An antibody Fv against a Viridibacillus DUF1659 protein

The target is a DUF1659 domain-containing protein from Viridibacillus, possibly a single domain of it: MATFNFSNATLRLSFVVGTNDKGEPVEKKKTYNNIKKGVQVESLVTVSNVIAGLTGNTMSKVEFNELQEVLSN

The starting binder is an antibody Fv: VH: EVQLVESGAEVKKPGSSVKVSCKASGGSFRNLTLSWVRQAPGQGLEWMGRIINFISDTRYAQKFQGRVTITADESTSTAYMELSSLRSEDTAVYYCAREELRGPLIYMLYWGQGTTVTVSS VL: QSALTQPASVSGSLGQSVTISCTGTSSDVGNLKYISWYQQHPGKAPNLMIYDTNRASGVSNRFSGSKSGNTASLTISGLQAEDEADYYCSSLLGNLNDVFGGGTKLTVL

The predicted pose of the binder on its target:
Amino acid sequence: MATFNFSNATLRLSFVVGTNDKGEPVEKKKTYNNIKKGVQVESLVTVSNVIAGLTGNTMSKVEFNELQEVLSN
Amino acid sequence: EVQLVESGAEVKKPGSSVKVSCKASGGSFRNLTLSWVRQAPGQGLEWMGRIINFISDTRYAQKFQGRVTITADESTSTAYMELSSLRSEDTAVYYCAREELRGPLIYMLYWGQGTTVTVSS
Amino acid sequence: QSALTQPASVSGSLGQSVTISCTGTSSDVGNLKYISWYQQHPGKAPNLMIYDTNRASGVSNRFSGSKSGNTASLTISGLQAEDEADYYCSSLLGNLNDVFGGGTKLTVL
């Protein structure tokens, strides 16, 4: 029976820090590597909001990437 | 019921290290956010560092950078603070404080009883 | 030196009101969004009173927090003898570090 096995996870926050000459948003990213297995999405939202509050910038998105190893039996 | 129970008092010599433990019960240990705060005799509170366990983020006040290490052991539900190269001015009560995150806010809601560390020759 | 400045002491008479200030020194704590207030009686761990301007659970409504500009204030009305303690503000900095003010000793006369 094949299974997925947790390998690692990252959290990436994107912030709007201004606009360019064409009126397009300019974004800055903050990445947290080594997110623990089994993290609850609500915890990621909460910590992202704390971090965003420090910047004074609008947080445009929060991205979670989890890499899993495919194991065969 | 969230509780934090710290290890017992320690007497240490200058130049040595101390490792204070903080056993957490109640709440999710995986989601632990915990600060270490010390208070020298007759002095104010001094923040030493924080671990946000679920994002593996550990931060230290600049004063302690290079001397302090904060860790968490999920198998025993215990956090640790190790302070090396001890000096007499490190004599203090060391508190662990579990932080709650609510919306954009973070604050130290639950406190351990404090661990007295005395550094003397 | 701390990014948060508190008076070393304040005093007030039983039944009166007292206000304890906490002033940010600017760049790291500009809006005081993450300010918190802690009460500490001698020999005991600190106890959370106010987070931002919200009263912590179980804290008397005689305690209130406010902020304006770079200054947060803890106001204690109807002073009682047991309010005599040390009071600390704290704030999260822009780098996710934390800081405490120097503390204020409240004397109830």
């Amino acid at each position: 029976m094949a299974t997925f096995n947790f390998s690692n996870a990252t959290l990436r926050l994107s912030f709007v820090v201004g606009t360019n000459d064409k009126g397009e948003p300019v974004e800055k990213k903050k990445t947290y590597n080594n997110i623990k297995k089994g993290v609850q999405v609500e915890s990621l939202v909460t910590v992202s909001n704390v971090i965003a509050g420090l910047t004074g910038n609008t947080m445009s998105k929060v991205e979670f990437n989890e890499l899993q190893e495919v194991l065969s039996n | 019921e969230v509780q934090l129970v710290e290890s017992g008092a320690e007497v240490k010599k200058p130049g040595s290290s101390v490792k204070v433990s903080c056993k957490a019960s109640g709440g999710s240990f995986r989601n632990l956010t915990l600060s270490w705060v010390r208070q020298a005799p007759g002095q104010g509170l001094e923040w030493m560092g924080r671990i946000i366990n679920f994002i593996s983020d550990t931060r230290y006040a600049q004063k302690f950078q290079g001397r302090v290490t904060i860790t968490a052991d999920e198998s025993t539900s215990t956090a640790y603070m190790e302070l090396s190269s001890l000096r007499s001015e490190d004599t203090a009560v060391y508190y662990c404080a579990r932080e709650e995150l609510r919306g954009p806010l973070i604050y130290m809601l639950y406190w351990g009883q404090g661990t007295t560390v005395t550094v003397s020759s | 030196q701390s990014a948060l400045t508190q008076p070393a002491s304040v005093s007030g008479s039983l039944g009166q009101s007292v206000t304890i200030s906490c002033t940010g020194t600017s760049s790291d704590v500009g809006n005081l969004k993450y300010i918190s207030w802690y009460q500490q009686h001698p020999g005991k761990a600190p106890n959370l009173m106010i987070y931002d301007t919200n009263r912590a659970s179980g804290v008397s409504n005689r305690f209130s927090g406010s902020k304006s500009g770079n200054t947060a204030s803890l106001t204690i009305s109807g002073l009682q003898a047991e309010d005599e303690a040390d009071y600390y503000c704290s704030s999260l900095l822009g780098n996710l570090n934390d800081v405490f003010g120097g503390g204020t000793k409240l004397t109830v006369l």

The site comprises a helical face running from Ser43 to Leu54, a loop from Asn34 to Gln40, and the strand residues Leu11, Lys30 and Tyr32. Target residues carry no prefix, while H: and L: mark the binder's heavy and light chains, each numbered sequentially rather than by an antibody scheme.

At the start, CDR-H1 and CDR-H2 cover the loop and the near end of the helix, CDR-H3 lies across the middle around Val50, and the light chain takes the far end at Gly53 and Leu54. All structures and binding outcomes here are computed, not measured. Each step mutates the template, meaning the best design so far, and is compared with it.

Step 1 combines H:I52E with L:Y34L, and the variant is predicted to bind far less strongly than the template. H:Ile52 rests against Val47, while L:Tyr34 covers Val50, Gly53 and Leu54 and hydrogen-bonds to the backbone of the first two. The mutant cannot be placed reliably on the target. A carboxylate beside valine and the loss of the tyrosine hydroxyl are both plausible costs, but we cannot separate them.

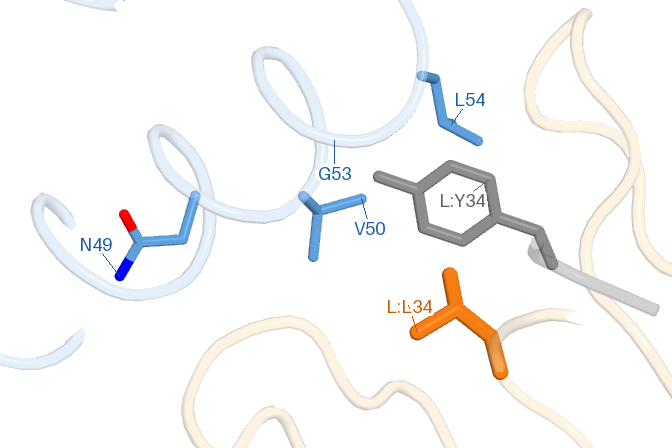
L:Y34L beside Asn49, Val50, Gly53 and Leu54, with the old side chain gray, the new one orange and target residues blue. Here and below, any dashes link polar atoms that lie close in one sampled model; the description keeps to bonds found in a majority of the models.

Step 2, H:G103H, leaves the predicted association about where it was. The glycine grazes Thr46, Asn49 and Val50, and the histidine grazes only Thr46. Elsewhere H:Leu101 loses Val47 while L:Lys33 settles against Gly53, perhaps an even trade. The template keeps glycine.

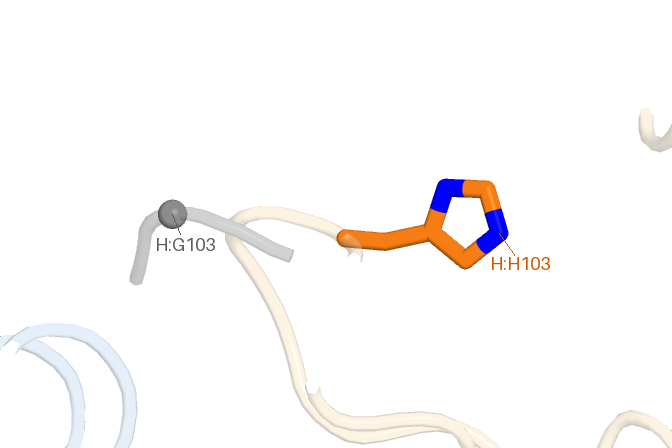
H:G103H, with the old binder laid onto the new pose and no target residue close enough to draw.

Step 3 is H:N31S; think of it as neutral for modelled binding. H:Asn31 in CDR-H1 hydrogen-bonds to Ser43, which the shorter serine hardly reaches. That bond apparently contributes little, and the template is unchanged.

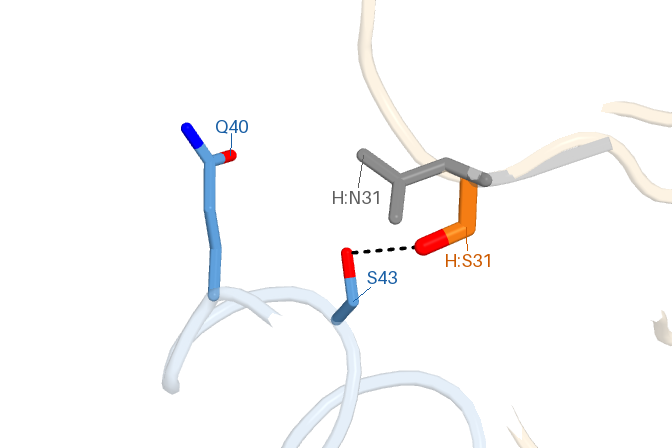
H:N31S with Gln40 and Ser43.

Step 4 pairs H:I55M with H:S56R in CDR-H2, and this mutant is expected to bind less avidly than the template. Methionine retains the packing against Tyr32, Ile35 and Val47. Arginine retains the hydrogen bond to the Asn34 backbone but brings a positive charge against Lys36, and the charge of H:Arg30 now lies close too. H:Asn53 gains a bond to Lys36, while H:Ile52 loses Val47. Repulsion is a reasonable suspect, though the methionine may contribute, and neither mutation is kept.

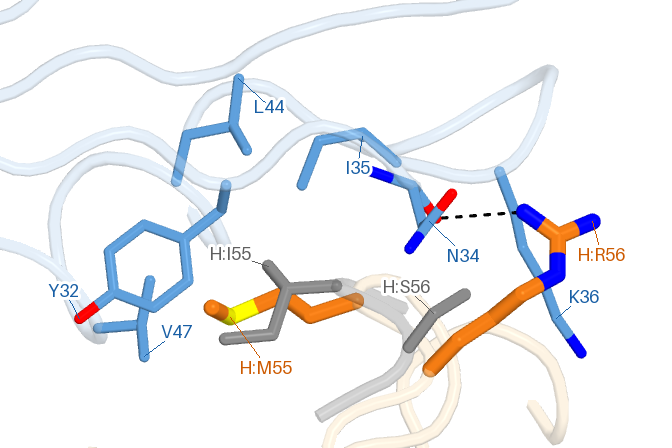
H:I55M and H:S56R with Tyr32, Asn34, Ile35, Lys36 and Val47.

In step 5, the H:N53L variant seems, by prediction, to bind about as strongly as the template. The asparagine only brushes Lys36, whereas leucine lies against it. The closer contact brings no evident benefit, so asparagine stays.

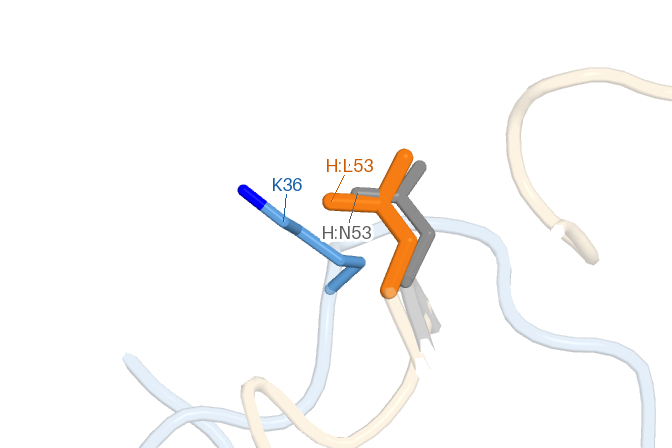
H:N53L beside Lys36.

Step 6, H:F54M, strengthens the predicted association relative to the template. H:Phe54 makes a main-chain hydrogen bond with the Lys36 backbone and sits among Val39, Ser43, Leu44 and Val47. Methionine keeps the bond but packs against only Ser43 and Val47. Meanwhile H:Arg30 reaches Val39, and L:Tyr34 gains a bond to the Leu54 backbone. A flexible hydrophobic side chain may let the Fv seat better than the rigid ring does. This variant becomes the template.

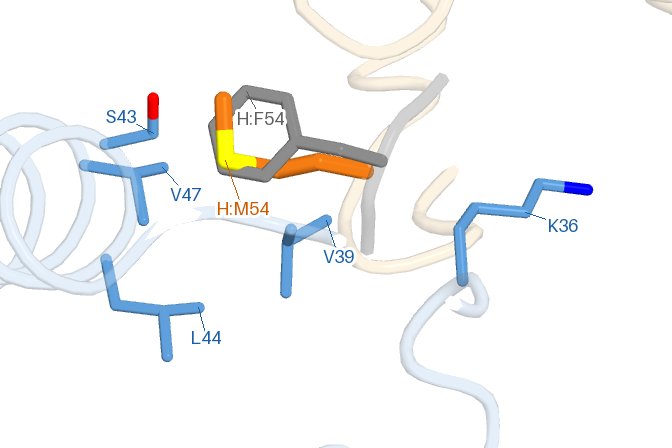
H:F54M among Lys36, Val39, Ser43, Leu44 and Val47.

Step 7 is H:I55Y, a large downgrade to computed binding. H:Ile55 fits between Tyr32, Ile35 and Val47, where strand, loop and helix meet. With tyrosine there is no trustworthy model of the complex, so we can only infer that this hydrophobic corner is too tight for the ring and its hydroxyl. Isoleucine stays.

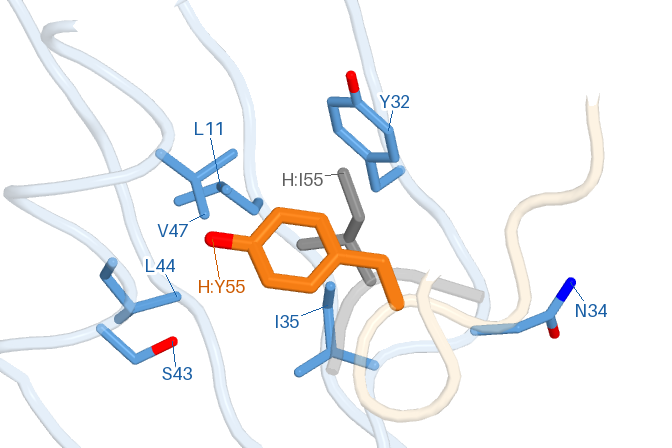
H:I55Y with nearby target residues including Leu11, Tyr32, Ile35 and Val47.

The H:L101Q mutant of step 8 is expected to bind far less avidly than the template. H:Leu101 in CDR-H3 spans Thr46, Val47 and Val50, and glutamine holds only Thr46. The contacts of H:Arg30 with Val39, H:Asn31 with Ser43 and H:Ile52 with Val47 also go, although framework residue H:Glu74 gains a salt bridge to Lys36. A polar amide is presumably a poor cover for two valines, and leucine is retained.

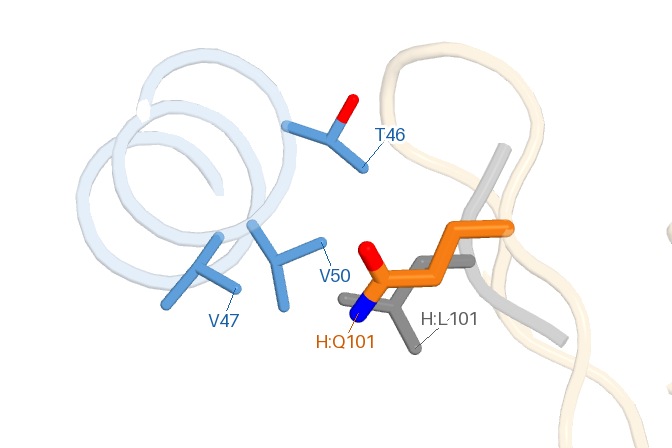
H:L101Q against Thr46, Val47 and Val50.

Step 9 brings H:R59K together with L:L93I, and the modelled variant binds far less strongly than the template. H:Arg59 sits near the like charge of Lys30, and its replacement has no consistent partner. In CDR-L3, leucine skims Leu54 and isoleucine skims Gly53 and Leu54. L:Tyr34 loses its bond to the Leu54 backbone, but these small changes do not explain so large a drop. Both mutations are left behind.

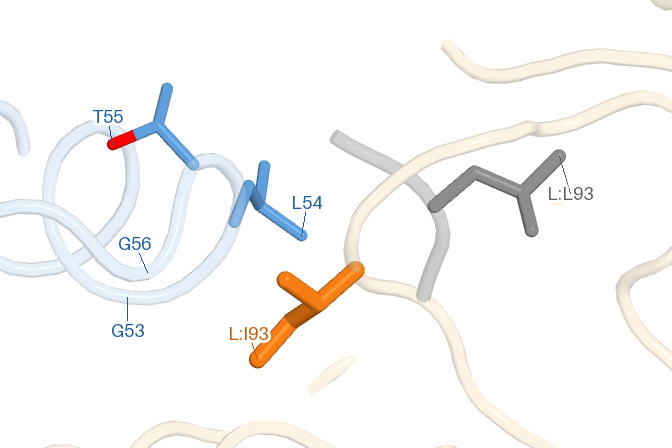
L:L93I near Gly53, Leu54, Thr55 and Gly56, with the old binder laid onto the new pose.

Relative to the template, H:N31E in step 10 strengthens the computed association. Where asparagine bonds to Ser43, glutamate lies against that serine and bonds to the Gln40 backbone. Its extra reach and a carboxylate suited to accepting a backbone NH probably offer what asparagine and serine cannot. H:Met54 also picks up Val39, while L:Tyr34 gives up its Leu54 bond, which therefore looks dispensable. H:N31E joins H:F54M in the template.

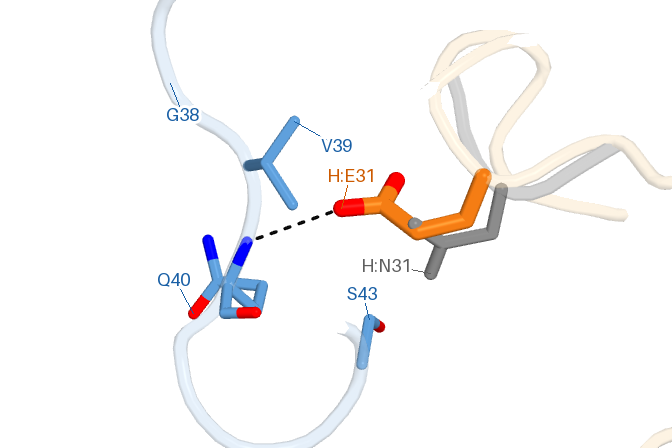
H:N31E with Gly38, Val39, Gln40 and Ser43.

Step 11 is H:P104L; think of it as a downgrade to predicted binding. H:Pro104 now only grazes Asn49 and Val50, and leucine packs against Asn49. Added contact does not explain the loss, though a large hydrophobic group may sit poorly on that polar side chain. Proline stays.

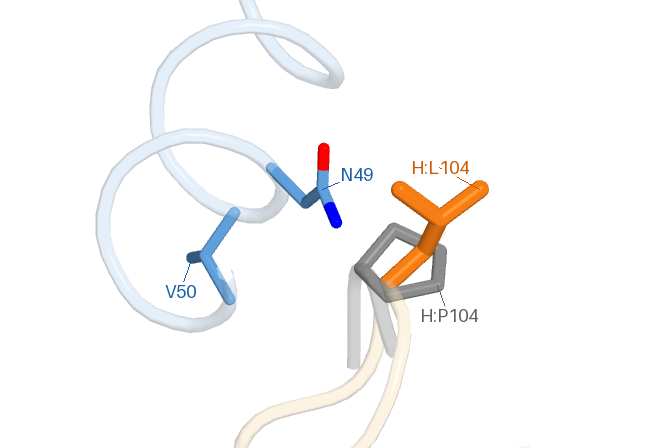
H:P104L beside Asn49 and Val50.

The H:P104S mutant of step 12 is expected to bind much as the template does. Serine also meets Asn49, and L:Lys33 loses a bond to the Gly53 backbone. The proline ring thus seems unnecessary, suggesting that leucine's trouble is its bulk or greasiness. The template is unchanged.

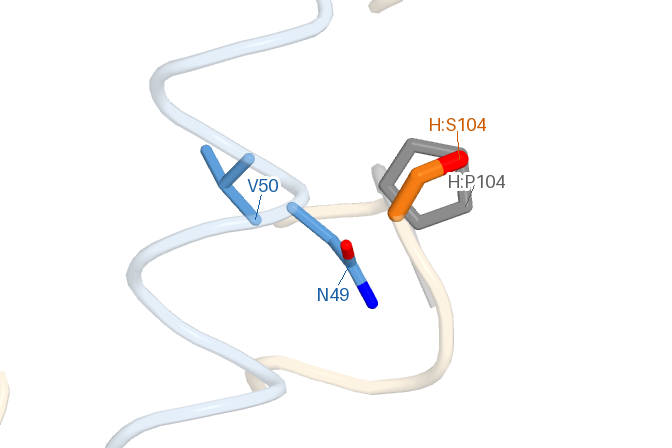
H:P104S beside Asn49 and Val50.

Step 13 combines H:M54L and H:G103T, giving a variant predicted to bind far less strongly than the template. H:Leu54 keeps the Lys36 backbone bond, Val39 and Ser43, but loses Val47. H:Thr103 presses on Asn49, which glycine scarcely reaches. CDR-H1 also loosens, with H:Arg30 losing its packing against Gly38 and Val39 and H:Glu31 its bond to Gln40. Either mutation could be responsible, and neither is carried forward.

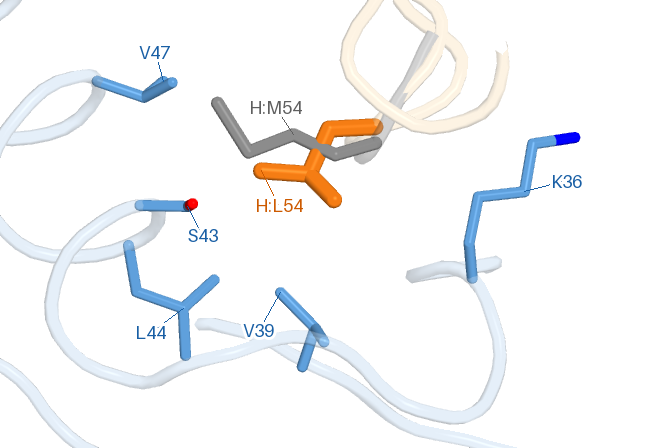
H:M54L among Lys36, Val39, Ser43, Leu44 and Val47.

In step 14, H:R30V and H:I106M together strengthen the modelled association. H:Arg30 runs along the loop from Lys36 to Val39, bonding to the backbone of Lys37 and Gly38, whereas valine touches only Lys36. In CDR-H3, methionine covers Val50 as isoleucine does, and elsewhere H:Asp57 leaves Tyr32. Removing a positive charge beside two lysines may outweigh the lost contacts, or methionine may fit Val50 better. The credit belongs to the pair, and both enter the template.

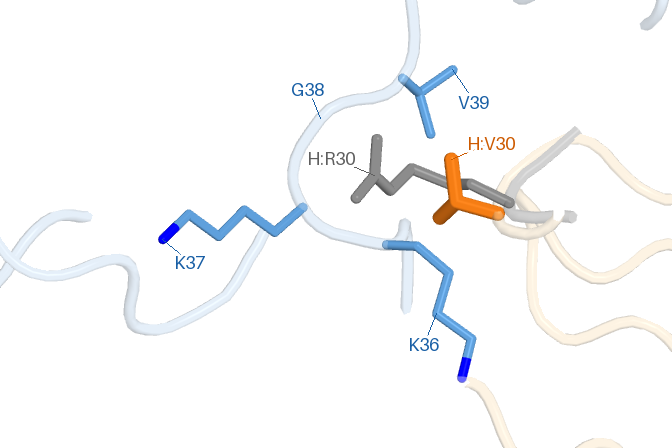
H:R30V beside Lys36, Lys37, Gly38 and Val39.

Step 15, H:E31W, amounts to a downgrade in predicted binding. In this template H:Glu31 packs against Gln40 and Ser43 and hydrogen-bonds to both. Tryptophan gives up those bonds to lie along Ser43, Thr46 and Val47, while H:Met54 gains Leu44 and H:Asp57 regains Tyr32. The polar link to the loop appears to be worth more than the extra packing, and glutamate stays.

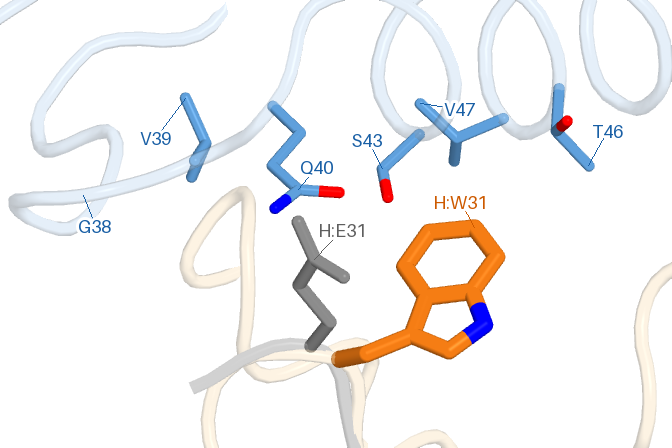
H:E31W with Gly38, Val39, Gln40, Ser43, Thr46 and Val47.

Step 16 pairs H:M54I with H:P104T, and the mutant is expected to bind less avidly than the template. H:Ile54 keeps the Lys36 backbone bond but exchanges Val47 for Leu44, and H:Thr104 makes firmer contact with Asn49 than proline does. Losing Val47 echoes step 13, although a second mutation clouds the reading both times. The template stands.

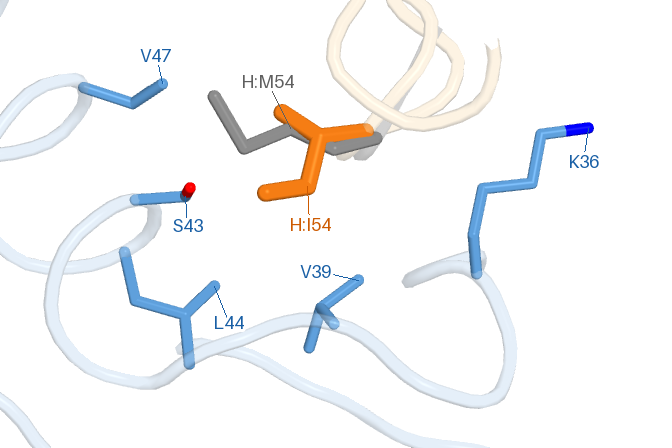
H:M54I among Lys36, Val39, Ser43, Leu44 and Val47.

In step 17, the H:Y107F variant seems in the model to bind about as strongly as the template. Neither ring at this CDR-H3 position makes lasting contact with the target, so the hydroxyl probably matters little to the interface. Tyrosine is retained.

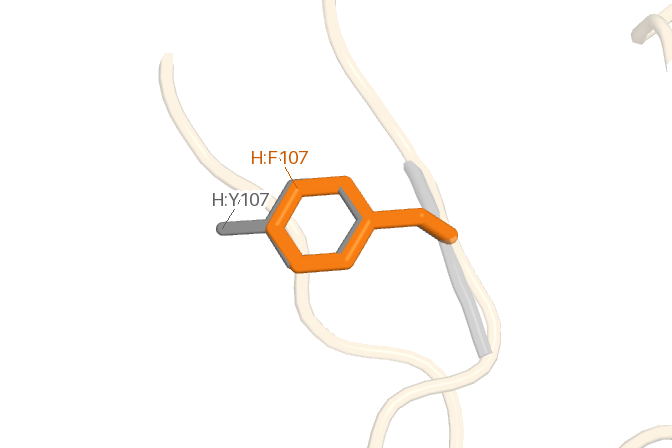
H:Y107F, with no target residue close enough to draw.

Relative to the template, L:K33A in step 18 does not appreciably alter the predicted association. L:Lys33 in CDR-L1 hydrogen-bonds to the Gly53 backbone, and alanine finds no regular partner. As in step 12, this bond goes without evident cost. The template keeps lysine.

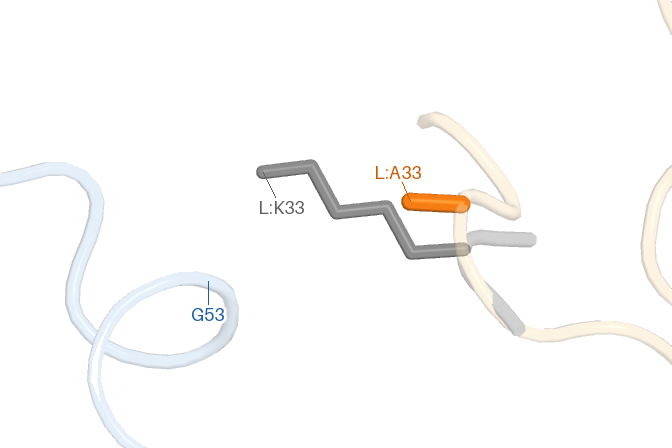
L:K33A beside Gly53.

The best design of the series is the step 14 variant, carrying H:R30V, H:N31E, H:F54M and H:I106M, and it is predicted to bind far better than the start: VH: EVQLVESGAEVKKPGSSVKVSCKASGGSFVELTLSWVRQAPGQGLEWMGRIINMISDTRYAQKFQGRVTITADESTSTAYMELSSLRSEDTAVYYCAREELRGPLMYMLYWGQGTTVTVSS VL: QSALTQPASVSGSLGQSVTISCTGTSSDVGNLKYISWYQQHPGKAPNLMIYDTNRASGVSNRFSGSKSGNTASLTISGLQAEDEADYYCSSLLGNLNDVFGGGTKLTVL

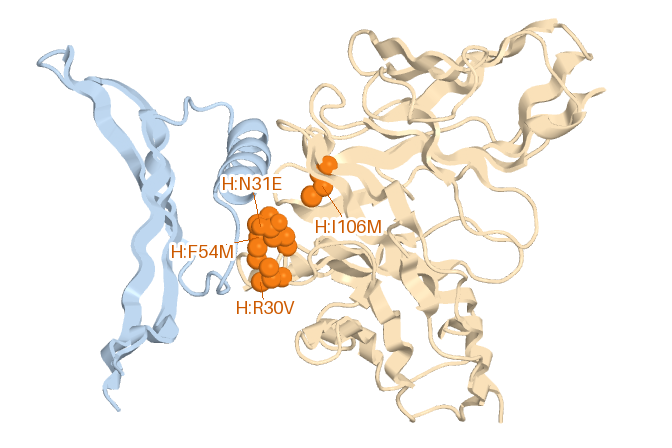
The whole final complex, with the target pale blue, the binder pale orange and side chains that differ from the start as orange spheres.

The predictions favor a binder that covers Val47 and Val50 with nonaromatic hydrophobic side chains: leucine at H:101, isoleucine at H:55 and methionine at H:54. Along the loop they favor glutamate at H:31, bonded to Gln40 and Ser43, and the best design also keeps the bonds from H:Met54 and H:Ser56 to the target backbone. Valine at H:30 and methionine at H:106 are favored as a pair. L:Tyr34, L:Leu92 and L:Leu96 cover Leu54 at the far end, although none is tested alone.

They disfavor a polar side chain at H:101, large aromatics at H:55 or H:31, and leucine at H:104, where proline or serine serves. Paired mutations suggest, less firmly, avoiding positive charge near Lys36 and negative charge against Val47. The substitutions tried singly at H:53, H:103, H:107 and L:33 make little difference. On this target, matching the shape and polarity of each patch appears to count for more than adding contacts.